# Tuning a minibinder against a BirA family biotin ligase

The starting design is a 69-residue minibinder aimed at the BirA family biotin operon repressor/biotin-[acetyl-CoA-carboxylase] ligase of Algisphaera agarilytica. All structures and binding effects described here come from computer prediction, not from experiment.

Target sequence: MLTFHFEEIGSTSDEAKRLIVEHADQIVLVWADTQTQSRGSHGRSWKSPQGGAWFSLAVPMPRPEAATPVVVGEALIETLSSYCDGLTLKHPNDILRHGKKLVGILCEQTLSAGRSPEEQPPTTVIVGVGINANFAASELGDDLRTPPTSLRDILGHDVDLNELIQASAKTILARLRP

Starting design: MAKVKFIITVEWDNKDEPEEYEATSQEELYELIEELRQEGYELYEDDDDDDDDEDRPEPINITIKWSSD

The binder's third strand runs along a target strand, with Ile62 and Ile64 forming backbone hydrogen bonds to target Leu111 and Gln109. Binder Trp66 lies among target Glu65, Thr68, Pro69 and Cys107 through Gln109. From the binder's helix, Gln26, Leu29, Tyr30 and Ile33 cover the target loop around Pro64.

Each mutant is made from the parent, meaning the best design so far, and compared with it.

## 1. Ile62Leu/Trp66Phe

Ile62Leu/Trp66Phe may render the binder less potent than the parent, according to the prediction. In the parent, Ile62 rests on target Leu111 and Ala113, while Trp66 hydrogen-bonds to the backbone of target Glu65. Phenylalanine lacks tryptophan's ring NH, but the mutant has no reliable pose, so the cause stays open. The parent is kept.

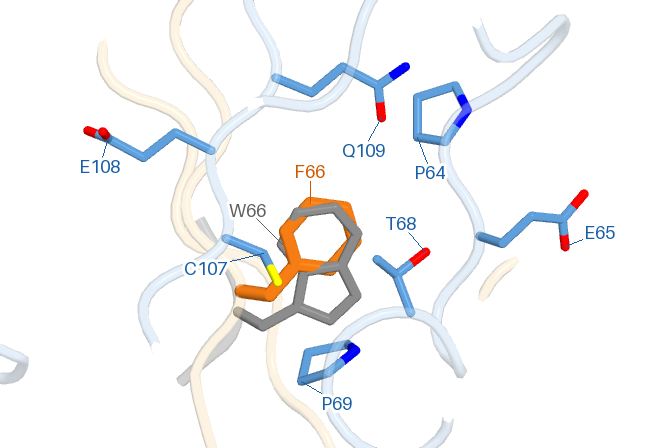
Trp66Phe near target Glu65, Pro69 and Cys107, with the old side chain gray, the new one orange and target residues blue. Only one of the repeated predictions is pictured each time, with dashes for its possible hydrogen bonds; a bond that most other predictions lack is treated as absent in the text.

## 2. Leu29Phe/Leu36Phe

Following Leu29Phe/Leu36Phe, the binder is predicted to bind about as strongly as before. Phe29 keeps leucine's contact with target Pro64 and also reaches Ala66, while position 36 stays off the interface. Binder Gln26 loses hydrogen bonds as Tyr30 and Trp66 form new ones, so gains and losses may cancel. Neither substitution is retained.

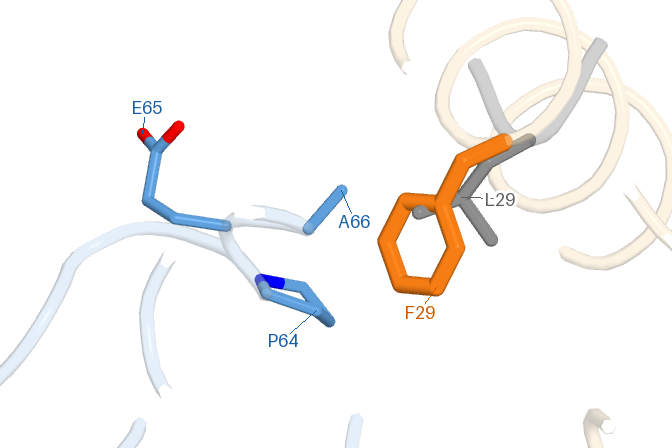
Leu29Phe beside target Pro64 and Ala66, with the old binder overlaid on the new pose.

## 3. Met1Asn/Gln26Glu/Pro59His

The model says Met1Asn/Gln26Glu/Pro59His strengthens the interface. Glu26 keeps the hydrogen bond to the backbone of target Ala66 but loses glutamine's contacts with Glu65. Loop residue His59 grazes target Ser112, and position 1 has no lasting contact. These small shifts do not explain the gain. This mutant becomes the parent.

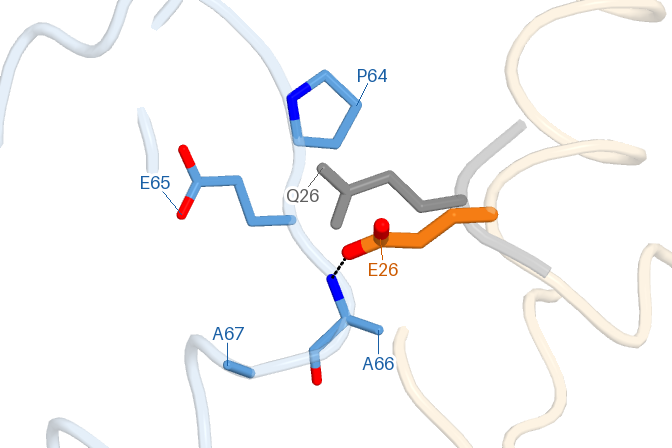
Gln26Glu next to target Glu65 and Ala66.

## 4. Asn61Asp/Ile62Leu/Trp66Phe/Ser67Val

Introduced into the parent, Asn61Asp/Ile62Leu/Trp66Phe/Ser67Val produces a predicted gain in binding. Phe66 gives up the hydrogen bond to target Glu65 but keeps most of tryptophan's packing, and its backbone bonds to target Cys107, extending the strand pairing. Leu62 holds target Leu111 as isoleucine did; Asp61 and Val67 touch the target only lightly.

Two of these substitutions made up mutant 1, so their effect evidently depends on the surrounding sequence. All four are carried forward.

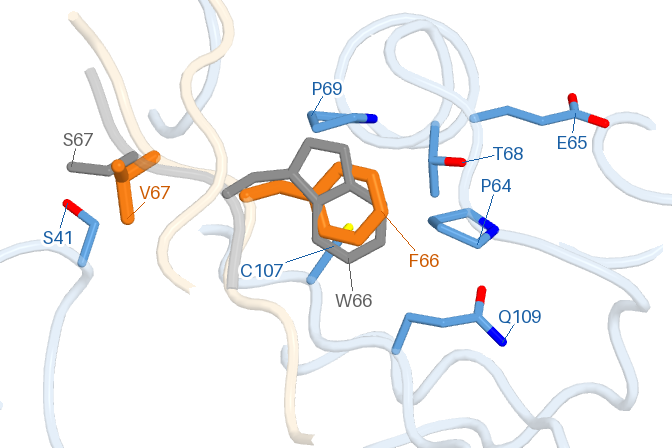
Trp66Phe and Ser67Val with target Ser41, Glu65, Pro69 and Cys107.

## 5. Ile60Leu/Lys65Glu/Phe66Trp

In the model, Ile60Leu/Lys65Glu/Phe66Trp may leave the binder less potent. Leu60 keeps the backbone bond to target Ala113 and adds packing, and Trp66 touches more of the target than phenylalanine does. However, position 65 now sets a negative charge beside target Glu108, where lysine offered a positive one. Repulsion plausibly outweighs the extra packing, though it is not tested alone. The parent stands.

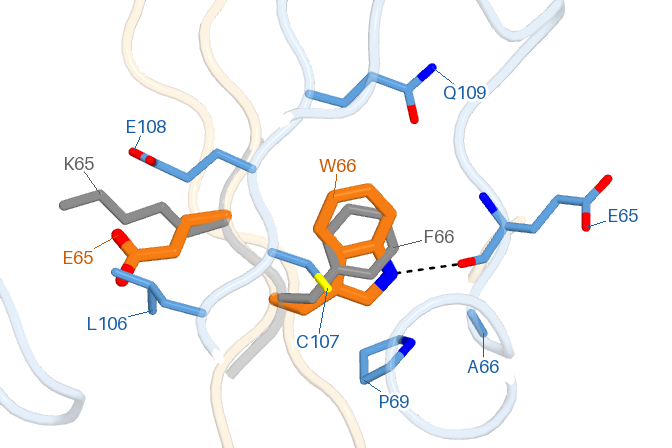
Phe66Trp and Lys65Glu near target Pro69, Leu106 and Glu108.

## 6. Leu29Phe/His59Phe/Ile64Val

After Leu29Phe/His59Phe/Ile64Val, the binder is expected to bind much more weakly. The parent's Leu29 sits on target Pro64, His59 brushes Ala113 and Gly114, and Ile64 pairs with and packs against Gln109. The mutant cannot be placed with confidence. Phe29 was tolerated in mutant 2, which casts some suspicion on the shorter Val64 or on Phe59. All three are dropped.

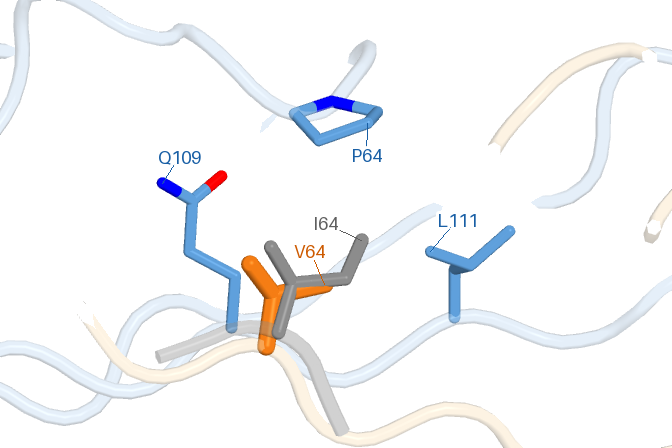
Ile64Val among target Pro64, Gln109 and Leu111.

## 7. Arg37Trp/Val67Ile/Ser68His

The model says Arg37Trp/Val67Ile/Ser68His greatly weakens the interface. Trp37 packs on target Leu111, whereas arginine lay on Ala113. Ile67 remains peripheral, and His68 stays on target Pro92 with backbone bonds to His42 and Asn93. Meanwhile binder Glu26, Leu29 and Ile33 lose their holds on target Ala66, Pro64 and Leu111, suggesting that the bulky tryptophan displaces the helix. The parent is unchanged.

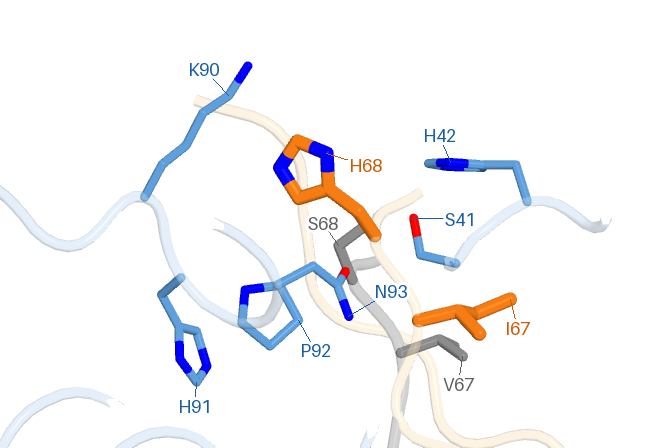
Ser68His and Val67Ile near target His42, Pro92 and Asn93.

## 8. Gly40Arg/Lys65Arg

Added to the parent, Gly40Arg/Lys65Arg brings a computed gain in binding. Glycine made no steady contact, but Arg40 reaches from the helix to target Gly114. Arg65 packs on target Glu108 as lysine did, preserving the complementary charge. Binder Asp61 also gains a salt bridge with target Arg115. Either arginine could be responsible, and both pass into the new parent.

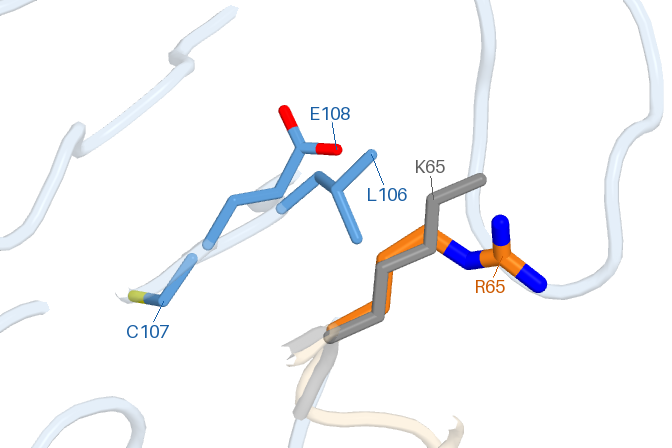
Lys65Arg beside target Leu106, Cys107 and Glu108.

## 9. Leu29Ala/Leu62Met/Arg65Pro

Leu29Ala/Leu62Met/Arg65Pro may make the binder far less potent, the prediction indicates. The outgoing side chains pack on target Pro64, Leu111 and Glu108, respectively, and no trustworthy pose emerges without them. Alanine offers less nonpolar surface, methionine is more flexible, and a mid-strand proline removes a backbone NH along with arginine's charge. Any of these could contribute, and none is kept.

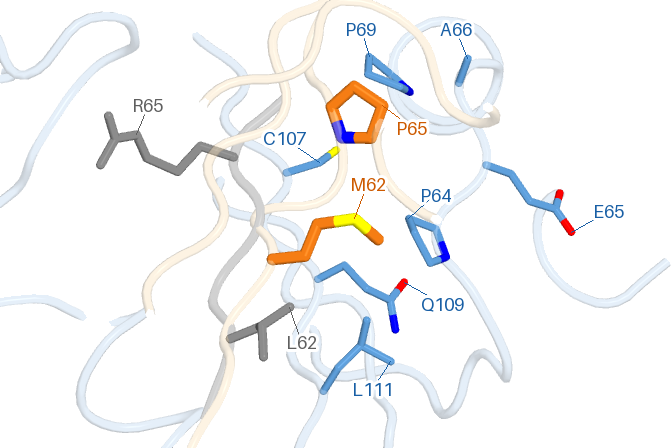
Leu62Met and Arg65Pro with target Cys107, Gln109 and Leu111, the mutant overlaid on the parent's pose.

## 10. Ile33Phe/Ile64Trp/Phe66Tyr

Following Ile33Phe/Ile64Trp/Phe66Tyr, predicted binding is much weaker. In the parent, Ile33 and Ile64 both meet target Leu111, with Ile64 and Phe66 also lying against Pro64 and Gln109. Enlarging all three may overcrowd this patch, although the mutant's pose is too uncertain to show it. The parent remains.

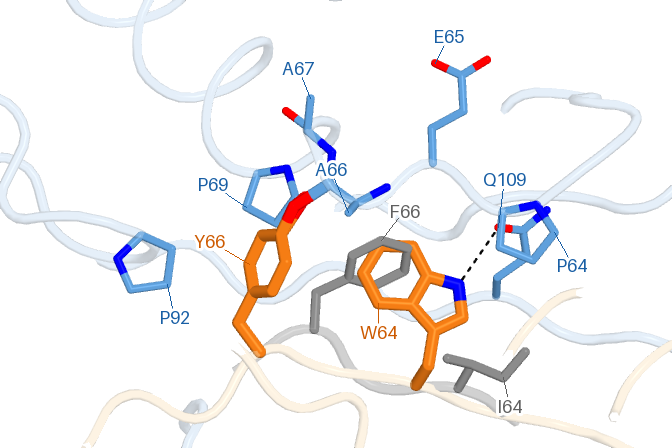
Phe66Tyr and Ile64Trp near target Pro64, Pro69 and Gln109.

## 11. Lys3Asp/Glu58Val/Ser68Pro

The model says Lys3Asp/Glu58Val/Ser68Pro reinforces the interface. Pro68 keeps serine's packing on target Pro92 but loses the backbone bond to Asn93. Here at the strand's end, proline's rigidity may be easier to accommodate. Asp3 skims target His91 and Pro92, Val58 skims Ala113 and Gly114, and binder Arg40 gains packing on Ala113. No contact clearly accounts for the improvement. The mutant takes over as parent.

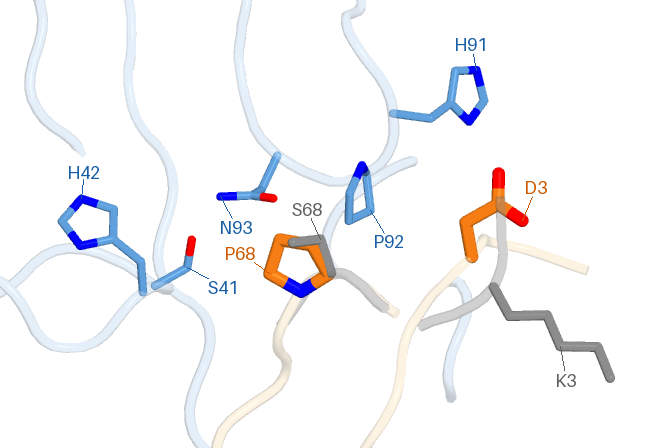
Ser68Pro and Lys3Asp around target His91, Pro92 and Asn93.

## 12. Asp13Lys/Thr63Leu

Placed in the parent, Asp13Lys/Thr63Leu yields a modelled gain in binding. Threonine packed on target Glu108; the longer Leu63 also reaches Lys17, probably using the nonpolar stems of these charged side chains. Binder Arg40 adds a hydrogen bond to the backbone of target Ala113. Position 13 makes no steady contact, so Leu63 is the likelier contributor, though it is not isolated. Both are carried forward.

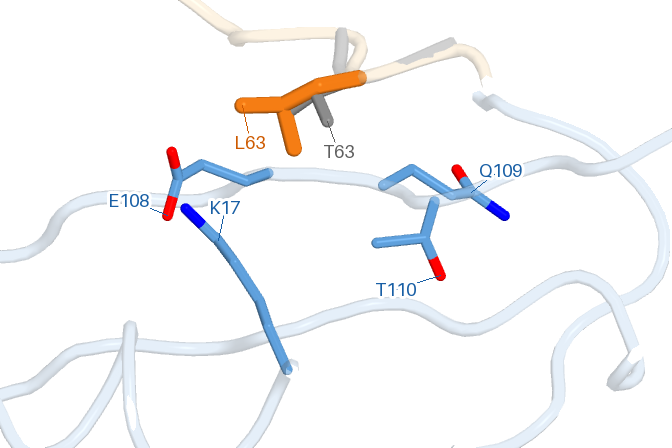
Thr63Leu with target Lys17 and Glu108.

## 13. Glu26Gln/Ile33Leu/Ile60Val

By prediction, Glu26Gln/Ile33Leu/Ile60Val may render the binder far less potent. Gln26 regains a hydrogen bond to target Glu65, but position 33 shifts from target Leu111 to Pro64. Val60 loses isoleucine's backbone bond and packing with target Ala113, and binder Glu54 lets go of target Arg115. Fraying at this end of the paired strands may cost more than the new bond returns. The parent is retained.

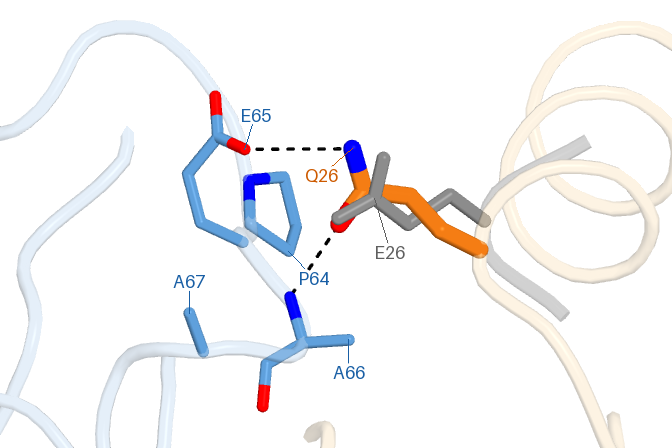
Glu26Gln near target Glu65 and Ala66.

## 14. Val4Pro/Leu29Phe/Arg37Lys/Asp55Ala

With Val4Pro/Leu29Phe/Arg37Lys/Asp55Ala, the binder is computed to bind much more weakly. The parent's Val4 packs on target Pro69 and Pro92, Leu29 covers Pro64, Arg37 grazes Leu111, and Asp55 forms a salt bridge with Arg115. Proline may disrupt the binder's first strand, and alanine cannot form that bridge, but without a dependable pose these remain guesses. All four are discarded.

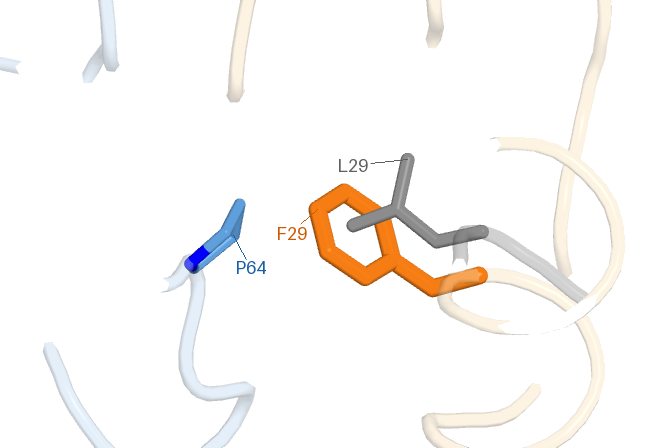
Leu29Phe beside target Pro64, with the mutant overlaid on the parent's pose.

## 15. Glu31Asp/Arg56Lys

The model says Glu31Asp/Arg56Lys leaves the interface about as strong as before. Helix position 31 has no steady target contact, and Lys56 loses only arginine's glancing touch on target Arg115. Both substitutions conserve charge outside the main contact surface, which may explain the small effect. The parent stays.

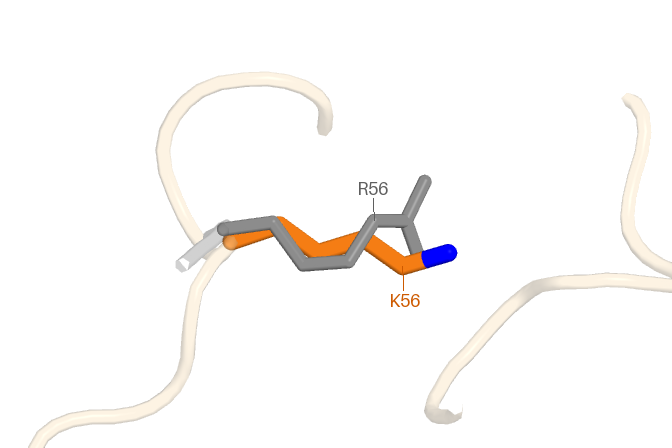
Arg56Lys, with no target residue close enough to be drawn.

## The final design

The best design is mutant 12, which accumulates the substitutions of mutants 3, 4, 8, 11 and 12. It is predicted to bind far better than the starting design, with a confidently modelled interface.

Final sequence: NADVKFIITVEWKNKDEPEEYEATSEEELYELIEELRQERYELYEDDDDDDDDEDRPVHIDLLIRFVPD

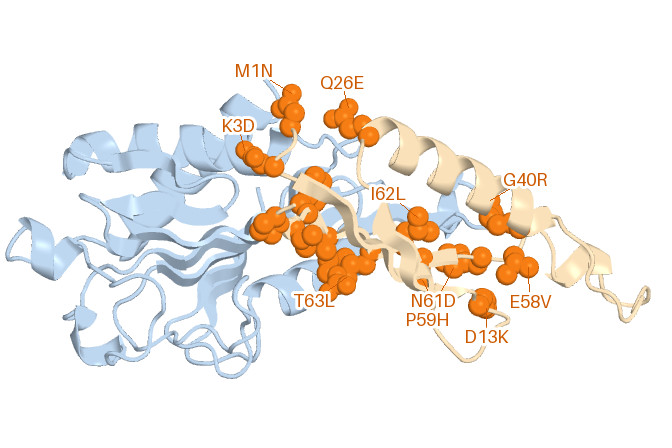
The final complex, with the target pale blue, the binder pale orange and side chains that differ from the start as orange spheres.

## What this target wants

The predictions favor a paired strand in which binder positions 60, 62, 64 and 66 form backbone bonds to target Ala113, Leu111, Gln109 and Cys107. The preferred set is nonpolar: Ile60, Leu62, Ile64 and aromatic Phe66. Between them, leucine at 63 spans target Lys17 and Glu108, and a positive side chain at 65 complements Glu108.

On the binder's helix, the predictions favor aliphatic Leu29 and Ile33 over target Pro64 and Leu111, with Glu26, Tyr30 and Arg40 hydrogen-bonding to exposed target backbone. At the edges, binder Val4 and Pro68 pack on target Pro92, and acidic Asp55 pairs with target Arg115.

The predictions disfavor mutants with a negative charge at binder position 65, proline at 4 or 65, tryptophan at 37, valine at 60, or a replacement for Ile33 or Ile64. Since every substitution was tested alongside others, these preferences are leads that may shift with the surrounding sequence.